# Shaping a nanobody against a Halothiobacillus DUF2173 protein

The target is a protein from Halothiobacillus that contains a DUF2173 domain. The binding site spans its N-terminus, a neighboring stretch of beta sheet and the surrounding loops.

Target sequence: MIKQLKNIEGVLAVVVFSEGLNPEPMAVHGDMPIEEAKRLSRFANDYMRMLQGMVDQFAHFAPSTRWNPVDGWAVHGPMFSAYGWGNLACVVDNRKVNHNFIQEVRDAFVNM

Starting nanobody: EVQLVESGGGLVQAGGSLRLSCVASGITLGGKLVAWYRQPPGNERDWVATIDDEETRYADSVKGRFTVSRDNAKNTLYLQMNSLEPEDTATYYCWDFDYNIWGQGTLVTVSS

Predicted structure:
């Protein structure tokens, strides 16, 4: 699974982090300094926990039985995007991804 | 089918060394992300060390004292623990990222 993510064109880094009160980068692939990996780890851990706590609100948007547990999240910026699933997160360069990118990322995460 | 079995735990005096083993069956450990965690008595599991392919990472609390390694021929993960301290007392678990499975653990007790 991690091999699949790091091989997708446009993926700048993949971080696997320890979940909990003090998340730490357990594995870092790509060109990301350790301090940035620590920041991504904390964000990804906290954001997933927040989304999981809000899962009842998602039921108001679509059929309710398929939201729990939350599978993952995505944040899209103008130049970069970040994705998370469980204790894994990655950062991508929007200009280097191809039109299949979203499917490739989802395929890699779904196999967890 | 898929199983991780830890061994090598025991009682050791502070300043001593111990080597833990984790034998995998039903999966191949080579090239995969595998890790050591520990659970101190009455506390949550804490991440200790990770090996992913040939790259290793360590929690700050064990850096310089512990070494994680893997013998692909024996399908075994190792944790060499040196300069042990009483705070290292815990049940040590190996963990496989892809299958999200844990061993049953091996107890390490470090006496003052």
């Amino acid at each position: 699974m991690i091999k699949q993510l790091k091989n997708i064109e446009g993926v700048l880094a993949v971080v696997v982090f320890s979940e909990g009160l003090n998340p730490e980068p357990m594995a870092v692939h790509g060109d990301m300094p350790i301090e940035e990996a620590k920041r991504l780890s904390r964000f990804a851990n906290d954001y997933m926990r927040m989304l999981q706590g809000m899962v009842d609100q998602f039921a108001h948007f679509a059929p309710s039985t398929r939201w729990n547990p939350v599978d993952g999240w995505a944040v899209h910026g103008p130049m970069f995007s970040a994705y998370g699933w469980g204790n894994l997160a990655c950062v991508v360069d929007n200009r280097k991804v191809n039109h299949n990118f979203i499917q490739e990322v989802r395929d890699a995460f779904v196999n967890m | 089918e898929v199983q991780l079995v830890e061994s090598g735990g025991g009682l050791v005096q502070a300043g001593g060394s111990l080597r833990l083993s984790c034998v995998a069956s039903g999966i191949t450990l080579g090239g995969k992300l595998v890790a050591w965690y520990r659970q101190p008595p009455g506390n949550e599991r804490d991440w200790v060390a990770t090996i992913d392919d040939e790259e290793t990472r360590y929690a700050d609390s064990v850096k310089g004292r512990f070494t994680v390694s893997r013998d692909n021929a024996k399908n075994t993960l190792y944790l060499q623990m040196n300069s042990l301290e009483p705070e290292d007392t815990a049940t040590y678990y190996c963990w496989d990222f892809d299958y999200n499975i844990w061993g049953q653990g091996t107890l390490v007790t470090v006496s003052s």

Numbering runs sequentially along each chain, with no antibody scheme. All structures and outcomes here are computed predictions, untested by experiment.

At the start, the nanobody's Leu33 and Phe97 rest against the target's Ile2 and Val16, while its Tyr37, Trp47, Thr50, Arg57 and Trp95 gather around the target's Met26. Each candidate mutates the current lead, initially this design. Mutations are always in the binder.

## CDR1 and the target's Lys3

The first candidate combines Gly31Glu and Glu55Asp. Gly31 only grazes the target's Lys3, and Glu55 its Val28. The variant is predicted to associate about as readily as the current lead, so neither mutation is kept. Glu31 and the binder's Asp53 both form salt bridges with Lys3, while Asp55 finds no steady partner. Exposed charge pairs may gain little because they compete with water.

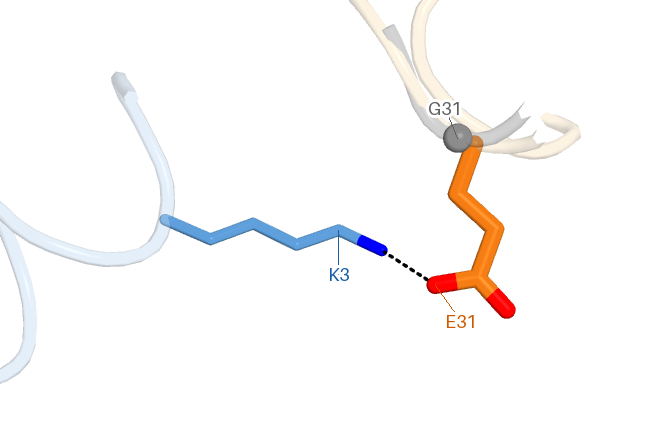
Gly31Glu beside the target's Lys3, with the old side chain gray, the new one orange and target residues blue. The close-ups each come from a single predicted structure, whose polar contacts are dashed; only those that persist from model to model count as bonds in the text.

Next, Gly31Asp arrives with Lys32Arg, where the lysine has no lasting target contact. This variant should bind more tightly, and it becomes the current lead. Asp31 pairs with Lys3 and the binder's Asp52 settles against the target's Ala27, but Arg32 makes no steady contact. Since Glu31 formed the same bridge without a gain, the contacts don't fully explain the result.

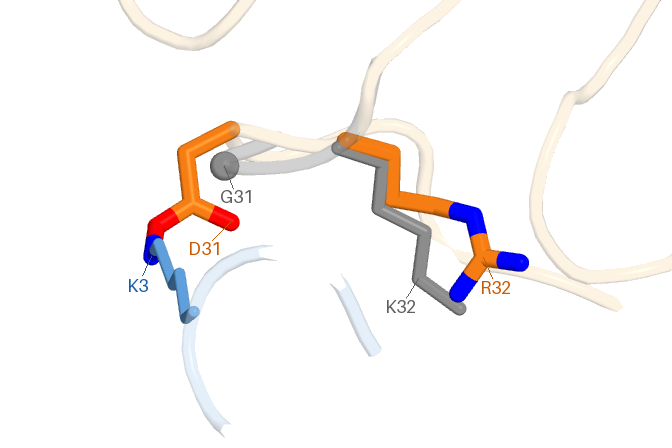
Gly31Asp and Lys32Arg with the target's Lys3.

## The Met26 strand and the Ile2 patch

Arg57Trp replaces a CDR2 arginine lying on the target's Met26 and Val28. Predicted binding is stronger, and the mutation is carried forward. Trp57 covers the strand from Met26 through His29. Elsewhere, the binder's Thr50 gains a hydrogen bond to the Met26 backbone and its Asp53 pairs with Lys3, though Leu33 and Asp52 leave Ala27. A broad, flat ring probably suits this largely nonpolar stretch better than a flexible, charged chain.

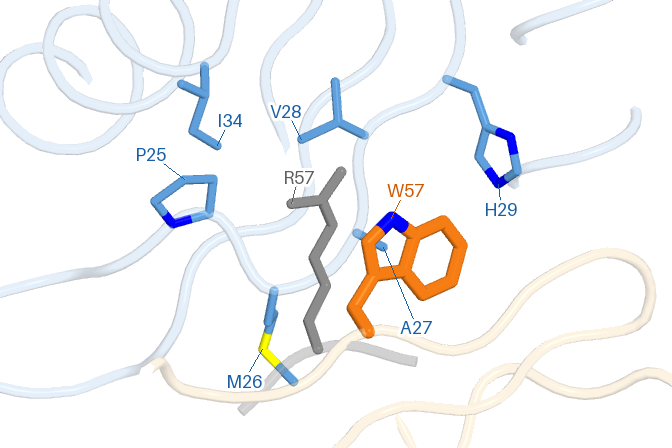
Arg57Trp along the target's Met26, Ala27, Val28 and His29.

Leu33Asp and Glu54Gln alter a leucine resting on the target's Ile2 and a glutamate that pairs with its Lys6 and touches His29. Together they are predicted to be highly detrimental and are dropped. No reliable bound structure emerges. Burying a charge against Ile2 is a plausible cause, though the Glu54 change could contribute.

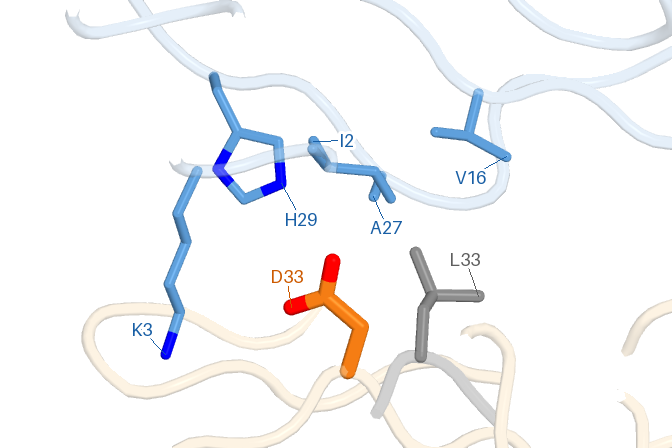
Leu33Asp near the target's Ile2, Val16 and Ala27.

Trp57Tyr and Phe97Tyr change the ring covering Met26 through His29 and the CDR3 ring touching the target's Met1, Ile2, Val16 and Leu88. The pair is likely to weaken binding, so the current lead stays. Tyr57 hydrogen-bonds to the Val28 backbone but packs only on Met26 and Ala27, and Tyr97 keeps just Ile2 and Val16. Salt bridges from the binder's Asp53 and Glu54 also disappear. Reduced packing may be responsible, but this candidate cannot say at which position.

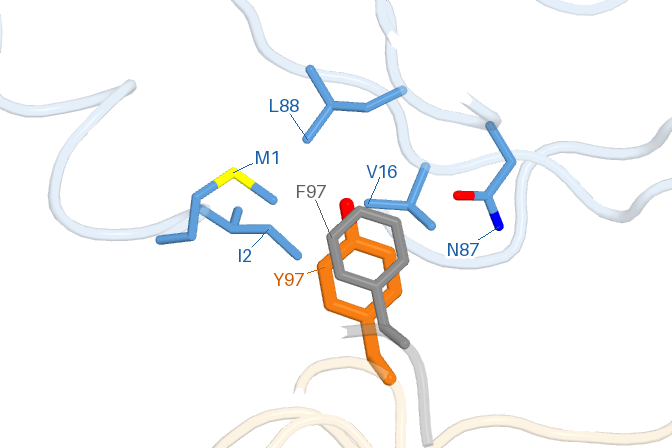
Phe97Tyr among the target's Met1, Ile2, Val16, Asn87 and Leu88.

Another candidate couples Trp57Tyr, on that same strand, with Asp31Gly, which removes an aspartate paired with Lys3. It performs worse in the predictions and is set aside. Gly31 hardly reaches Lys3, Glu54 loses its bridge to Lys6, and Tyr57 again covers less of the strand. The tyrosine, shared with the previous candidate, is the natural suspect.

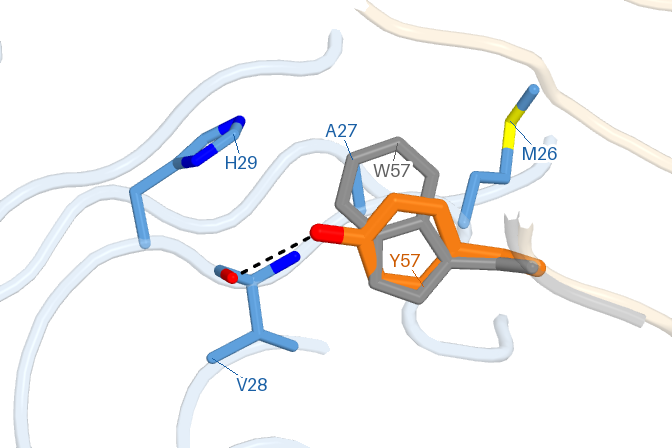
Trp57Tyr against the target's Met26 through His29.

## The CDR2 and CDR3 contact surface

Thr50Pro, Glu54Leu, Phe97Glu and Asn100Thr come together. Thr50 bonds to the Met26 backbone, Glu54 pairs with Lys6, Phe97 fills the patch around Ile2, and Asn100 brushes the target's Glu19. The variant is expected to associate far less readily and is discarded. Its placement on the target is uncertain. Proline cannot supply threonine's hydrogen bond, and glutamate puts a charge in a greasy patch, but neither can be singled out.

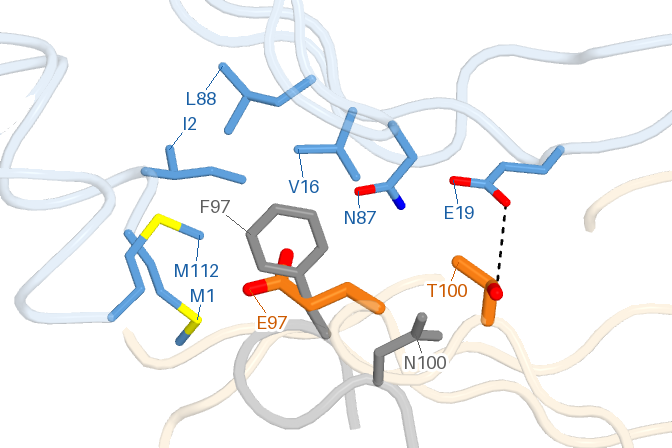
Phe97Glu and Asn100Thr with target residues including Ile2, Val16, Glu19 and Leu88.

Trp95Phe shrinks a CDR3 ring that presses on Met26. This variant should bind less tightly, and Trp95 stays. Phe95 has no steady target contact, the binder's Tyr37 also loses Met26, and its Trp57 slips off His29. New contacts from the binder's Trp47 and Asp60 to the target's Pro25 and Glu24 apparently don't compensate. Tryptophan's bulk seems to hold the cluster around Met26 together.

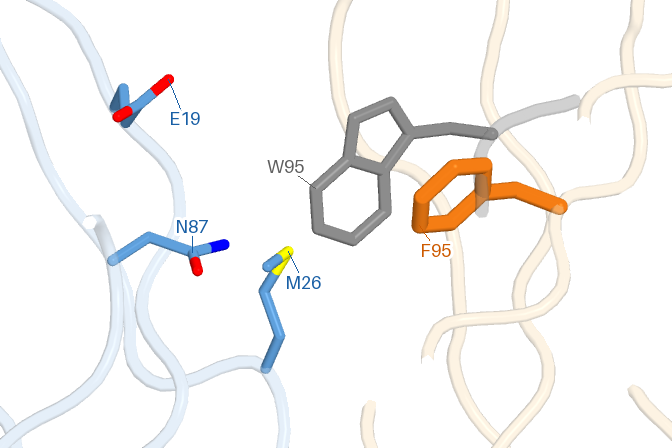
Trp95Phe with the target's Glu19, Met26 and Asn87.

Ala35Pro and Asp98Ala affect residues at the fringe of contact, with Ala35 near Met26 and Asp98 near the target's Met1 and Met112. Predicted binding is much weaker, and both are dropped. No dependable complex appears. Such light contacts don't explain the loss, but proline lacks a backbone NH and may distort the nanobody's own strand.

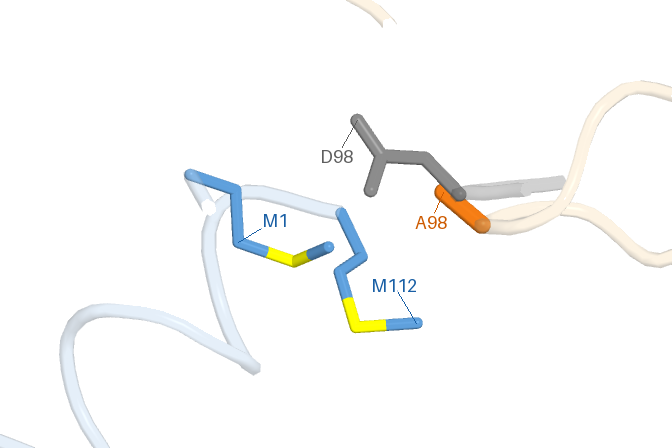
Asp98Ala beside the target's Met1 and Met112.

## The charged rim

Asp31Asn removes the charge from the aspartate paired with Lys3 while keeping its shape. It is predicted to be neutral for binding, so Asp31 remains. Asn31 makes no steady contact, which suggests this salt bridge is dispensable, perhaps because the binder's Asp53 also serves Lys3.

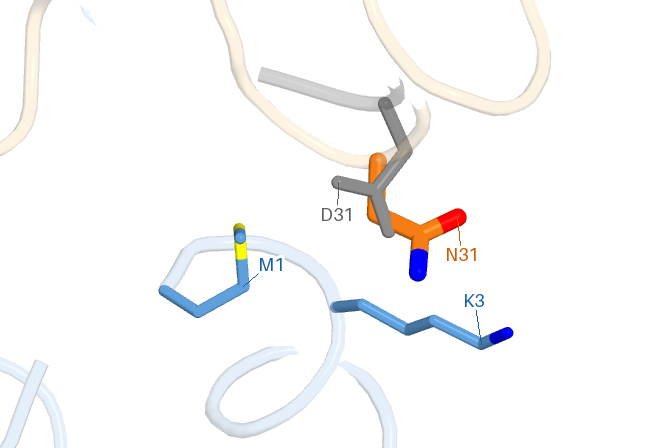
Asp31Asn near the target's Met1 and Lys3.

Ala59Arg lengthens a residue that just reaches the target's Glu24. It is likely to leave binding about the same and is not adopted. Arg59 does form a salt bridge with Glu24, but the cost of ordering and partly dehydrating a long side chain may cancel the benefit.

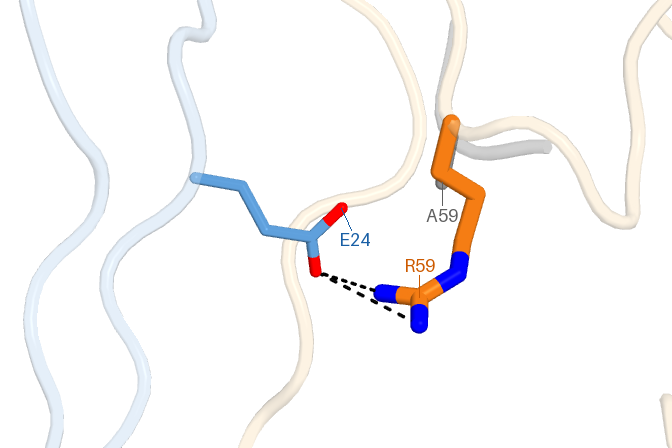
Ala59Arg beside the target's Glu24.

## Where the target's termini meet

Phe97Ile swaps the ring on Met1, Ile2, Val16 and Leu88 for a branched side chain. The variant performs worse in the modelling, and Phe97 stays. Ile97 loses that patch and merely skims Met26. Being hydrophobic is apparently not enough here: the position seems to need the reach of a ring.

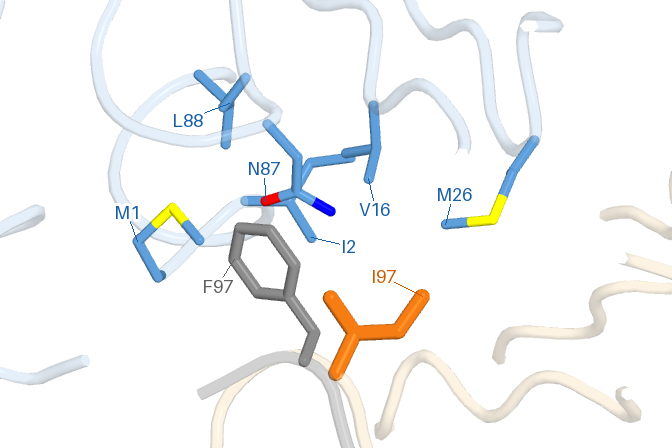
Phe97Ile with the target's Met1, Ile2, Val16, Met26 and Leu88.

Glu55Asp returns, now with Asp98Ile. In the current lead, Glu55 only grazes His29, and Asp98 sits loosely by Met1 and Met112. The variant is predicted to associate more readily and takes the lead. Ile98 packs on the target's Met1, Phe109 and Met112, while Asp55 pairs with Lys3 and touches His29. The binder's Asp52 gains a bond to the Ile2 backbone, although the Asp31 and Glu54 salt bridges are lost. Isoleucine plausibly suits this nonpolar corner better than aspartate, but the two mutations share the credit.

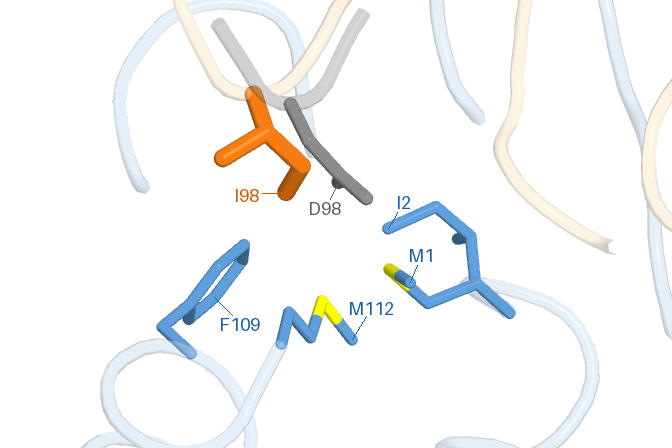
Asp98Ile among the target's Met1, Ile2, Phe109 and Met112.

The next candidate carries Asp31Arg, Leu33Ser, Asp52Ala and Phe97Trp. Asp31 lies against Met1, Leu33 and Phe97 cover Ile2 and Val16, and Asp52 hydrogen-bonds to His29 and the backbone of Met1 through Lys3. This variant should bind far less tightly and is rejected. It yields no trustworthy bound arrangement. Alanine cannot make Asp52's side-chain bonds, serine offers little packing, and arginine brings positive charge near Lys3. Any of these, or tryptophan's bulk, could matter.

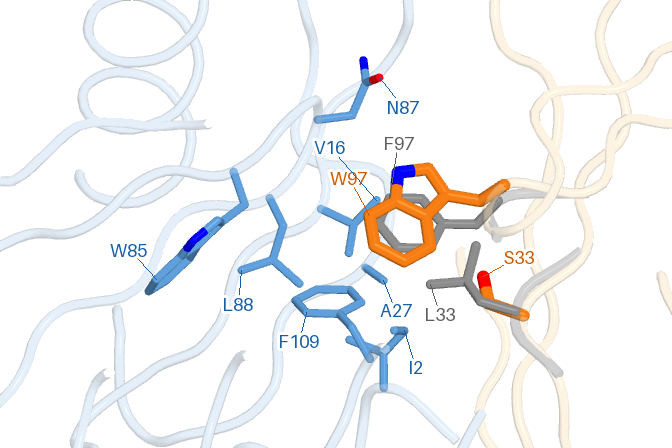
Phe97Trp and Leu33Ser, overlaid on the current lead's pose, near the target's Ile2, Val16, Leu88 and Phe109.

## Side chains over the target's sheet

Phe97Tyr now comes alone, adding a hydroxyl to a ring that touches the target's Ile2, Val16, Asn87 and Leu88. Predicted binding is about the same, and the current lead is unchanged. Tyr97 keeps Ile2 and Val16 and trades the other contacts for Phe109. Either ring seems able to cover the heart of this patch.

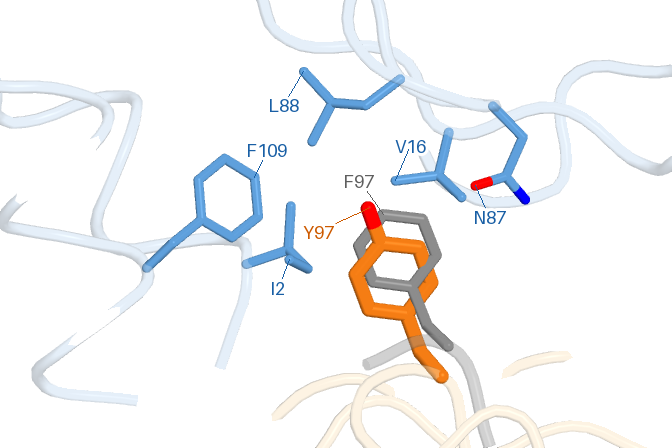
Phe97Tyr with the target's Ile2, Val16, Asn87, Leu88 and Phe109.

Trp57Tyr also comes alone, replacing the indole that spans Met26 through His29. It is predicted to be strongly detrimental, so Trp57 stays. Tyr57 again bonds to the Val28 backbone while giving up packing on Val28 and His29, and the binder's Asp52 loses its bonds to the Ile2 and Lys3 backbone. The larger ring probably both covers the strand and steadies CDR2, which fits the earlier Tyr57 candidates.

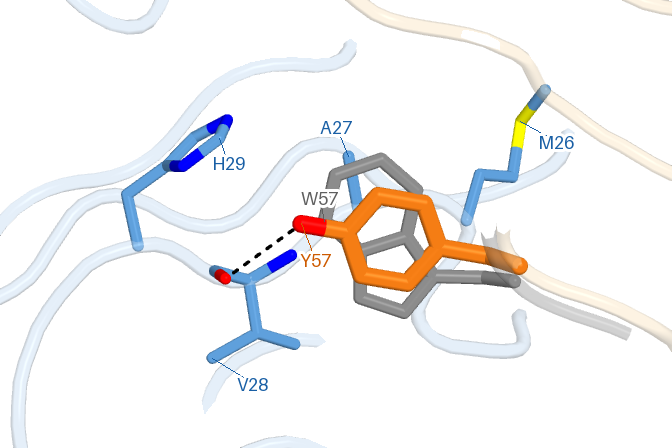
Trp57Tyr over the target's Met26, Ala27, Val28 and His29.

Leu33Phe, Val34Thr, Phe97Tyr and Tyr99Leu are combined next. Leu33 and Phe97 share Ile2 and Val16, while Val34 and Tyr99 have no steady target contact. The set is likely to benefit binding and becomes the current lead. Phe33 keeps Ile2 and Val16 and extends to Met26 and Ala27, and Tyr97 hydrogen-bonds to Asn87. Thr34 and Leu99 stay off the target, and the binder's Tyr37 and Trp47 lose contact with its Ser18. Phe33 is an appealing explanation because it links two nonpolar patches, but no candidate tests it alone.

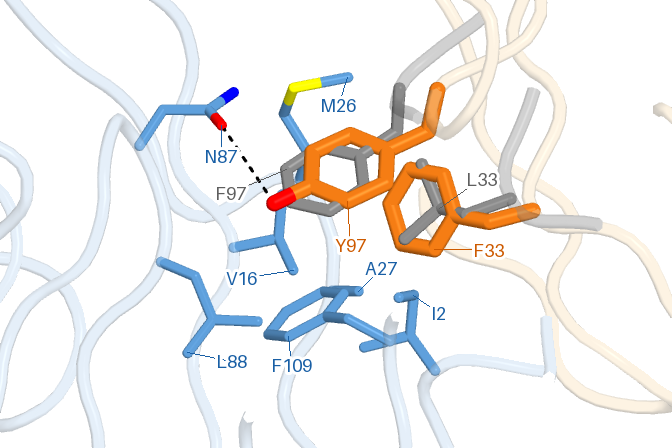
Leu33Phe and Phe97Tyr among the target's Ile2, Val16, Met26, Ala27 and Asn87.

## What this target wants from a binder

That last candidate is the best overall, with a confidently modelled interface and predicted binding far better than the start. It carries Gly31Asp, Lys32Arg, Leu33Phe, Val34Thr, Glu55Asp, Arg57Trp, Phe97Tyr, Asp98Ile and Tyr99Leu.

Final nanobody: EVQLVESGGGLVQAGGSLRLSCVASGITLGDRFTAWYRQPPGNERDWVATIDDEDTWYADSVKGRFTVSRDNAKNTLYLQMNSLEPEDTATYYCWDYILNIWGQGTLVTVSS

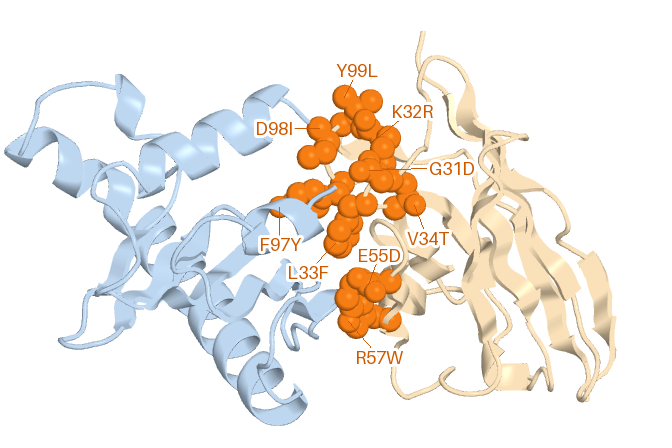
The final complex, with the target pale blue, the binder pale orange and side chains changed from the start as orange spheres.

The predictions favor broad nonpolar coverage. The target's Met26 strand prefers tryptophan at binder positions 57 and 95, supported by Tyr37 and Trp47. Its Ile2 and Val16 suit phenylalanine or tyrosine at 97 and a hydrophobic residue at 33, phenylalanine in the best design. Isoleucine at 98 fits against the target's Phe109 and Met112.

Polar anchors complete the modelled interface. The binder's Thr50 bonds to the Met26 backbone, Asp52 holds the target's N-terminal backbone and His29, and Asp53 and Asp55 pair with Lys3. Salt bridges from positions 31 and 59 appear to add little.

The predictions argue most directly against smaller rings at 57 or 95 and isoleucine at 97. On the less certain evidence of combined mutations, they also disfavor charged or small polar residues at 33, charge at 97, proline at 35 or 50, and the loss of Asp52.